Nanobody replacements against a NUDIX domain-containing protein

The target is a NUDIX domain-containing protein: MTDDDQDRDPALQFAALCHRRGRKGREVLLVTSSRGRWILPKGWPIDGQHPRQTALQEAWEEAGVKRGKPSKSALGSFESIKRFDDGEEIPCEIKVFEIKVQSMSKVFPEVKKRKRAWVSPKKAAKMIGDPALRDVFSML

The starting nanobody, numbered sequentially and not by an antibody scheme: QLQLVESGGGLVQAGGSLRLSCTASGSIEEMGWFRQGPGKEREFVAVIDWENGKTYYVDSVKGRFTISRDNAKNTLYLQMNSLKSEDTAVYYCAAAGVHEEQEFYWGKGTRVTVSS

The two are predicted to dock like this:
Amino acid sequence: MTDDDQDRDPALQFAALCHRRGRKGREVLLVTSSRGRWILPKGWPIDGQHPRQTALQEAWEEAGVKRGKPSKSALGSFESIKRFDDGEEIPCEIKVFEIKVQSMSKVFPEVKKRKRAWVSPKKAAKMIGDPALRDVFSML
Amino acid sequence: QLQLVESGGGLVQAGGSLRLSCTASGSIEEMGWFRQGPGKEREFVAVIDWENGKTYYVDSVKGRFTISRDNAKNTLYLQMNSLKSEDTAVYYCAAAGVHEEQEFYWGKGTRVTVSS
Repeated sequence: MTDDDQDRDPALQFAALCHRRGRKGREVLLVTSSRGRWILPKGWPIDGQHPRQTALQEAWEEAGVKRGKPSKSALGSFESIKRFDDGEEIPCEIKVFEIKVQSMSKVFPEVKKRKRAWVSPKKAAKMIGDPALRDVFSML
Repeated sequence: QLQLVESGGGLVQAGGSLRLSCTASGSIEEMGWFRQGPGKEREFVAVIDWENGKTYYVDSVKGRFTISRDNAKNTLYLQMNSLKSEDTAVYYCAAAGVHEEQEFYWGKGTRVTVSS
């Protein structure tokens, strides 16, 4: 008999820490979730696609990053909690890839679903809705 | 202020083709197509960067739809091939002007109906 209460693997998501040089120094990109929280662009793994390319794809779809250079490996991995609408919570690992943004689009897939903001890393740490990710902005 | 005038919608049988046009009155940074099917939210279809011509598509239309532009006529096109019933929607032209980050304009839309 298979043990039905066996530990579940944590959920895994890939996130994009998009950054650029602005007039007043380094800026990072945040977007709103469907619930209005400020988050990094992120998504689920895609079979056959390297995680850095998934992070870049989510940055395009959710935030309008037209061109960017993703890091080869994750900048870091962060343990968080995924809460579903039915109240279920599971562990969720978030691997964050740095993306050096080269250009942005004003017309992109989720433009009408999300707000986006370029902010300093310090401001981003205060704005980010997931406390598990607060320290990622100091790693730039 | 940009004005967008769409044309080319109509009724077409599944497997058929249709070409949409959208003419803009003013300076364009980017233009694209969105659509809204019955009972669905408006979704992205395609965008083209006006200066460099790079294109981006939603996965569901890759290989079937082609976005293109005519700079001289300030006109955006969407060639739609191998149409399916799920492509039935009102298609909206969208454009970003060059002045401000939030300068984003919609056309009135053109209806495309794909019959079985």

All structures here are computed, and every effect on binding is an estimate drawn from them that has not been tested by experiment.

1. E29->W is predicted to diminish binding relative to the starting design, which remains the template, the best design so far and the one on which each mutant is built. Binder E29 lies against target K106 and forms a salt bridge with it. With tryptophan there, the nanobody cannot be placed reliably on the target. The likely cost is the lost charge pairing, perhaps along with the bulk of the ring.

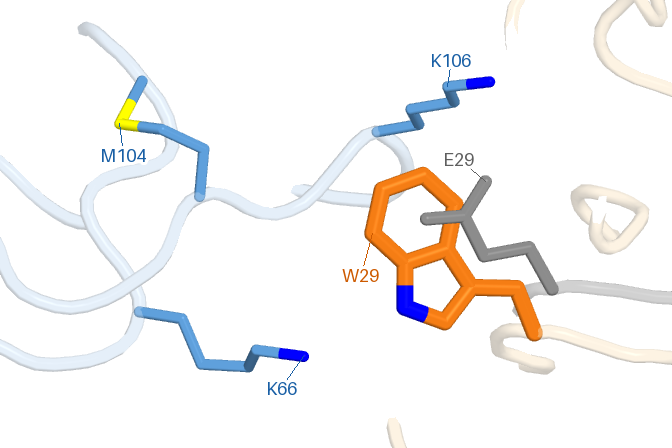
E29->W beside target K66, M104 and K106, with the old side chain in gray, the new one in orange and target residues in blue. These views use one predicted model apiece and draw its polar contacts as dashes; the text counts only contacts that most of the models share.

2. With A96->V, the modelled interface deteriorates sharply, and the template keeps alanine. The methyl group of binder A96 rests against target K106, whereas the valine mutant has no dependable binding geometry. Valine adds only two methyl groups, so the result suggests that there is little room for a branched side chain here.

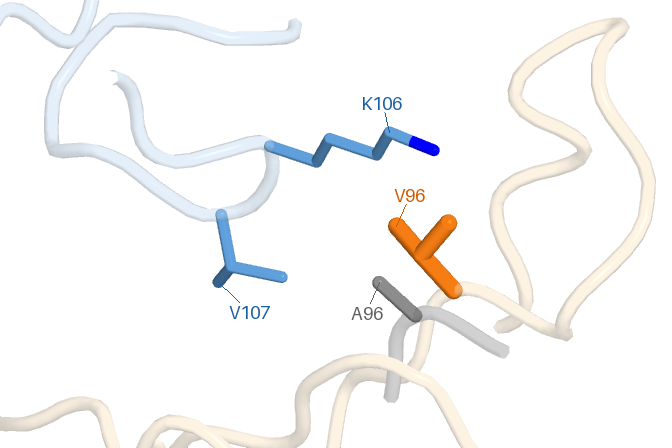
A96->V, shown with target K106 and V107.

3. N52->D leaves predicted binding about the same and is not carried forward. Binder N52 has no consistent contact with the target, while D52 forms a salt bridge with target R67. In the same mutant, however, binder K54 sits close to that arginine. Repulsion between the two positive charges may offset what the new bridge offers.

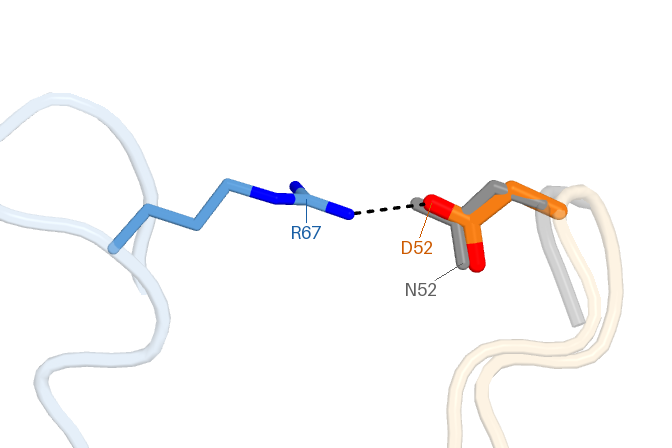
N52->D, shown with target R67.

4. The double replacement G32->L/G97->R is expected to hurt badly, so both glycines stay. In the template, binder G32 just grazes target V107, and binder G97 makes a backbone hydrogen bond to target K106. The mutant's position on the target is uncertain. Leucine may crowd V107, and arginine may disturb the loop or repel K106, but the two effects cannot be separated.

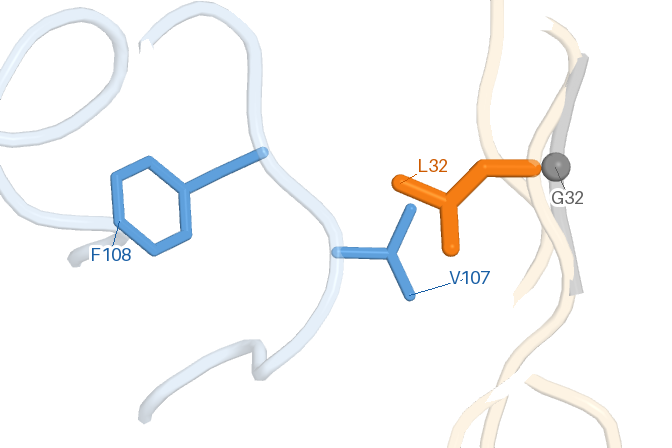
G32->L near target V107 and F108, with the mutant superimposed on the earlier design's pose.

5. E30->K is predicted to diminish binding greatly, and the template is unchanged. Binder E30 forms a salt bridge with target K66, lies against and hydrogen-bonds to target S105, and also hydrogen-bonds to the backbone of target K106 and V107. No reliable arrangement emerges with lysine. A site that offers a positive charge and hydrogen-bond donors suits a carboxylate and would presumably reject a positively charged amine.

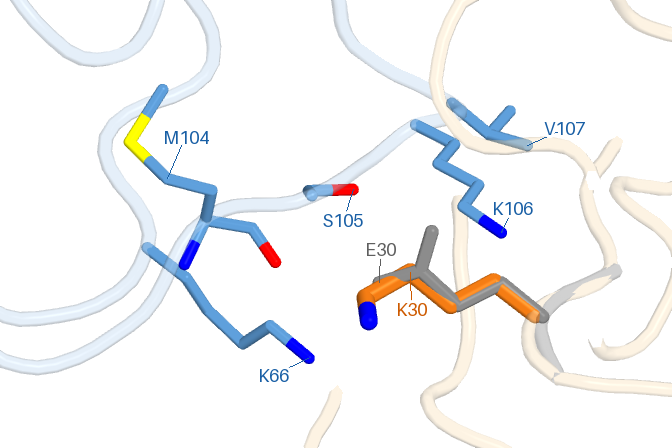
E30->K among target K66 and M104 to V107, with the mutant overlaid on the earlier design's pose.

6. With K54->D, the modelled interface improves, and this mutant becomes the template. Binder K54 only brushes target R67, whereas D54 forms a salt bridge with it. Reversing the charge probably removes an unfavorable neighbor and supplies an attractive one in a single step. That may be the difference from N52->D, which reaches the same arginine but leaves the lysine in place.

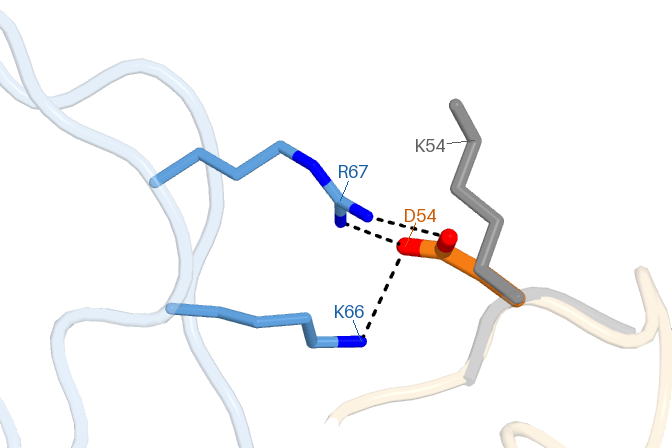
K54->D near target K66 and R67, with the old binder superimposed on the new pose.

7. D54->E is predicted to boost binding further and is adopted into the template. Aspartate pairs with target R67 alone, while glutamate, one methylene longer, reaches both K66 and R67. Elsewhere, binder V98 gains a backbone hydrogen bond to target K106, binder E100 gains a salt bridge with target R116, and binder E29 loses its bridge to K106. The extra reach is a plausible cause, though these more distant shifts may also contribute.

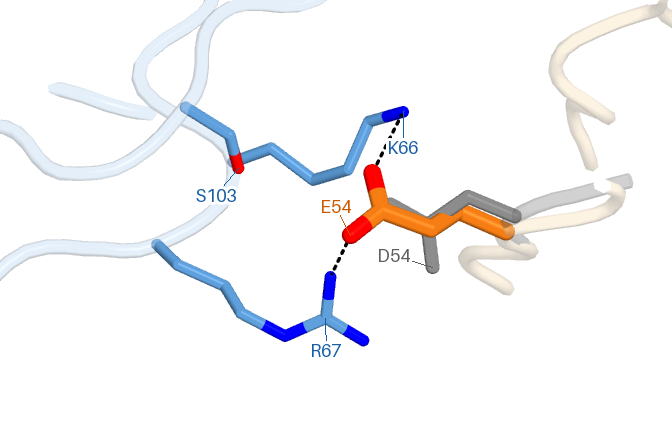
D54->E, shown with target K66, R67 and S103.

8. Y56->R is expected to help, and the template now carries both E54 and R56. Binder Y56 rests against target W60 and K66. Arginine keeps the contact with W60 and adds a hydrogen bond to the backbone of K66. Its flat, charged end can both lie on an aromatic ring and donate hydrogen bonds, which may explain why it fits beside a target lysine. The salt bridge from binder E29 to target K106 returns, while the contacts just gained by binder V98 and E100 disappear.

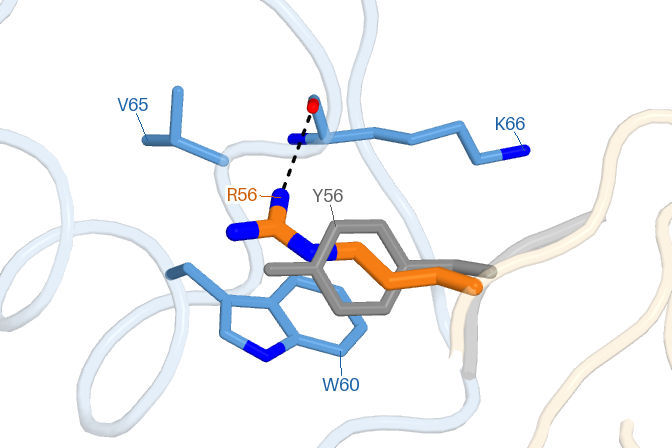
Y56->R, shown with target W60, V65 and K66.

9. The reversion E54->D makes no appreciable difference to predicted binding, so glutamate stays. With R56 present, either acid at binder position 54 forms a salt bridge with target R67 only. The earlier advantage of glutamate thus seems to depend on its surroundings: once it no longer pairs with target K66 as well, the shorter acid serves equally.

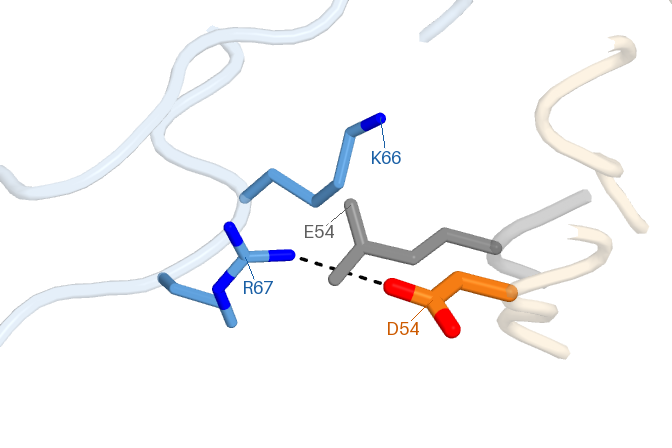
E54->D, shown with target K66 and R67.

10. After E101->S, the modelled interface is about as good as before, and the template keeps E101. That binder glutamate forms a salt bridge with target R116, while serine has no lasting contact with the target. The bridge apparently contributes little, as is common for charge pairs that must compete with surrounding water.

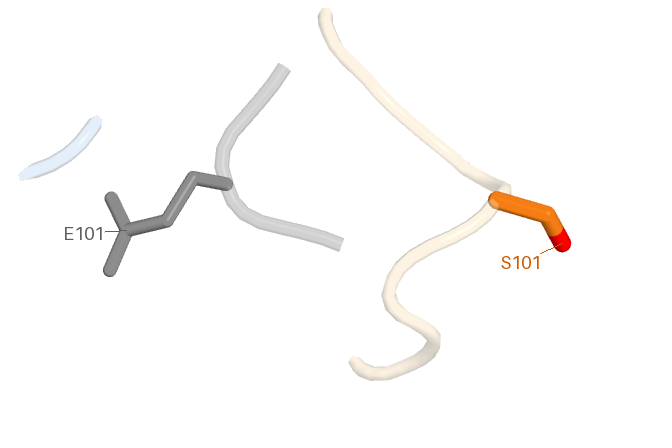
E101->S with the old binder overlaid on the new pose and no target residue near enough to draw.

11. G32->D is expected to hurt severely and is discarded. The light touch of binder G32 on target V107 gives way to a complex that cannot be modelled with confidence. Aspartate would put both extra volume and a charge beside a nonpolar side chain. Together with the earlier mutant containing leucine here, this suggests that the position needs to stay small, although only aspartate is tested alone.

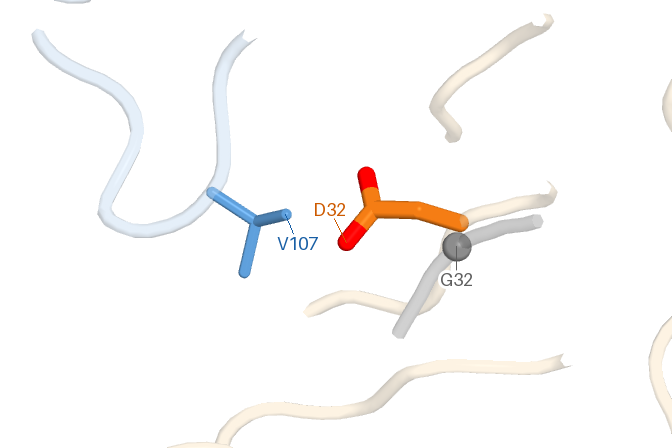
G32->D, shown with target V107.

12. The replacement E30->Y makes the modelled interface deteriorate greatly, and E30 stays in the template. Tyrosine lies against target S105, K106 and V107 and hydrogen-bonds to the backbone of target M104. It gives up the glutamate's salt bridge with target K66 and its hydrogen bonds to S105 and the backbone of K106 and V107. Broad contact from a large ring appears to be a poor substitute for this polar network.

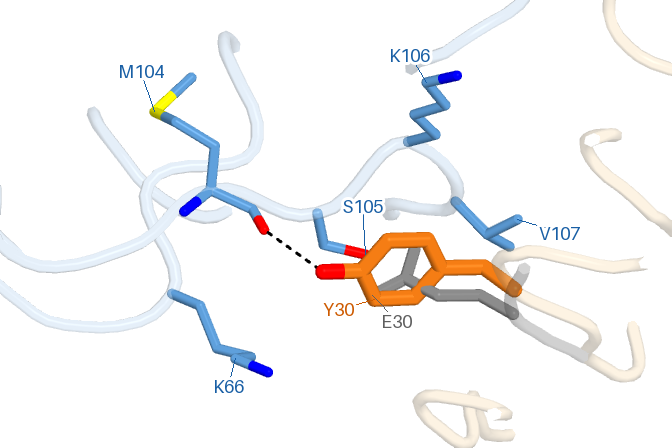
E30->Y among target K66, M104, S105, K106 and V107.

13. E30->M is predicted to diminish binding and is also dropped. Methionine touches target V107 but makes neither the salt bridge nor the hydrogen bonds of glutamate, and binder F44 loses its contact with target F108. Since methionine is flexible and of similar length, the result points to the carboxylate as the feature that matters.

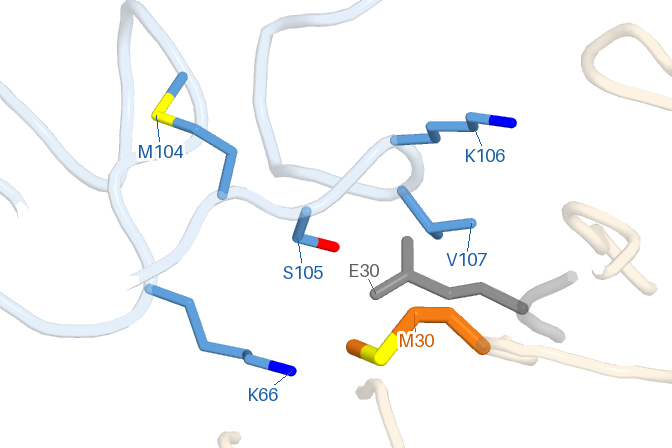
E30->M among target K66, M104, S105, K106 and V107.

14. With R56->W, the modelled interface deteriorates, so arginine is retained. The new tryptophan sits against target W60 and K66, much as the original tyrosine does, and lacks the arginine's hydrogen bond to the K66 backbone. Binder F44 also loses contact with W60. Both aromatic residues fare worse than arginine, which suggests that this position benefits from a hydrogen bond in addition to packing.

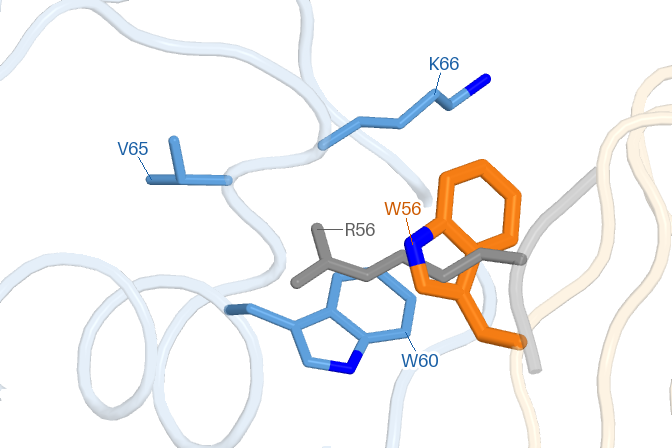
R56->W, shown with target W60, V65 and K66.

15. Predicted binding holds roughly steady with E30->D, and the template stays as it is. Aspartate preserves the salt bridge with target K66 and the hydrogen bond to the backbone of target K106. It touches target V107 without hydrogen-bonding to it and loses the contacts with target S105. As the only tolerated replacement at this position, it supports the idea that the negative charge matters more than the full set of hydrogen bonds.

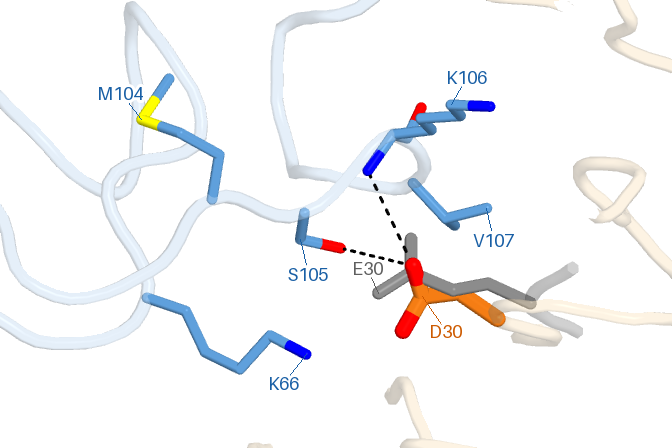
E30->D among target K66, M104, S105, K106 and V107.

16. F104->M is expected neither to help nor to hurt noticeably and is not kept. Binder F104 lies against target V107, V111 and K112. Methionine keeps the two valine contacts but loses the one with K112, and binder R42 now sits near that like-charged lysine. An aromatic ring seems unnecessary here, since a flexible nonpolar side chain does about as well.

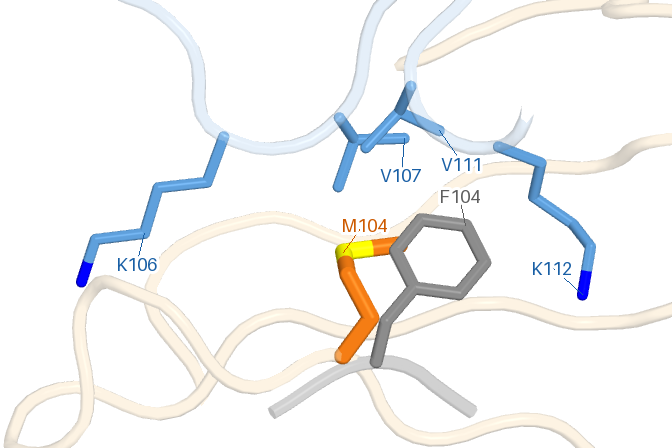
Binder F104->M, shown with target K106, V107, V111 and K112.

17. The double replacement E101->S/F104->V is predicted to boost binding, and the mutant becomes the template. Binder position 101 trades its salt bridge with target R116 for a backbone hydrogen bond to target K106. Binder V104 touches only target V107, giving up V111 and K112. Binder H99 gains a backbone hydrogen bond to K106, and binder F34 gains contact with target P109, while binder F44 leaves target F108 and binder R42 approaches the like charge of K112. Because E101->S alone is neutral, the gain appears to need valine, either by itself or together with serine. One possibility is that the smaller side chain lets the neighboring loop settle against K106.

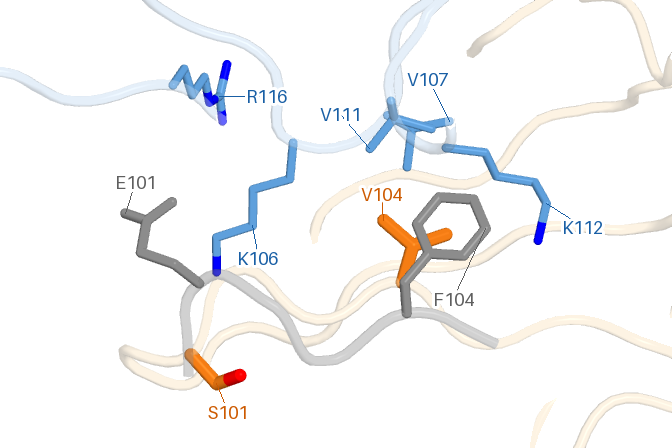
E101->S/F104->V, shown with target K106, V107, V111, K112 and R116.

The best design overall carries K54->E/Y56->R/E101->S/F104->V. Its interface is modelled with confidence, and it is predicted to bind far better than the starting nanobody.

Its sequence: QLQLVESGGGLVQAGGSLRLSCTASGSIEEMGWFRQGPGKEREFVAVIDWENGETRYVDSVKGRFTISRDNAKNTLYLQMNSLKSEDTAVYYCAAAGVHESQEVYWGKGTRVTVSS

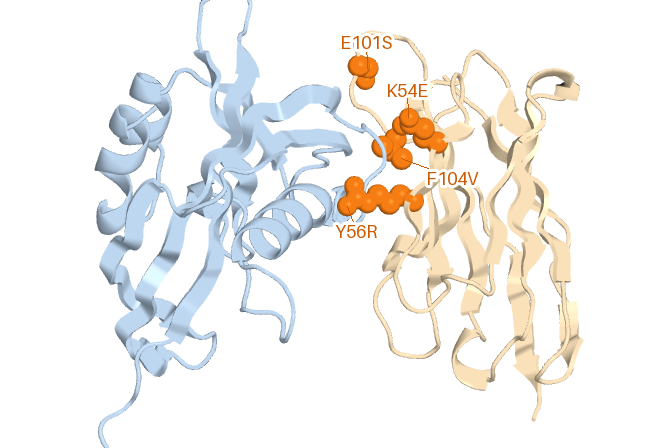
The whole final complex, with the target in pale blue, the binder in pale orange and the side chains that differ from the start as orange spheres.

For this target, the predictions favor a binder that meets the basic residues K66, R67 and K106 with acidic side chains. Binder position 30 needs glutamate or aspartate to pair with target K66 and hydrogen-bond to the nearby backbone. Position 54 does best with an acid facing target R67, and glutamate is preferred to tryptophan at position 29, beside target K106. At binder position 56, arginine is favored over tyrosine or tryptophan, probably because it both rests on target W60 and bonds to the K66 backbone. Binder F34, F44 and V47 cover the nonpolar surface of target W60, V107 and P109, and binder D49 pairs with K66, though none of these four is tested by replacement.

The predictions also favor small binder residues around target K106 and V107: glycine at 32, alanine at 96, and serine at 101 together with valine at 104, with backbone hydrogen bonds running from binder positions 97, 99 and 101 to K106. They argue against removing or reversing the charge at position 30, enlarging position 32 or 96, and combining leucine at 32 with arginine at 97. A salt bridge is not in itself a sign of better predicted binding, since adding one at position 52 or removing one at position 101 changes little.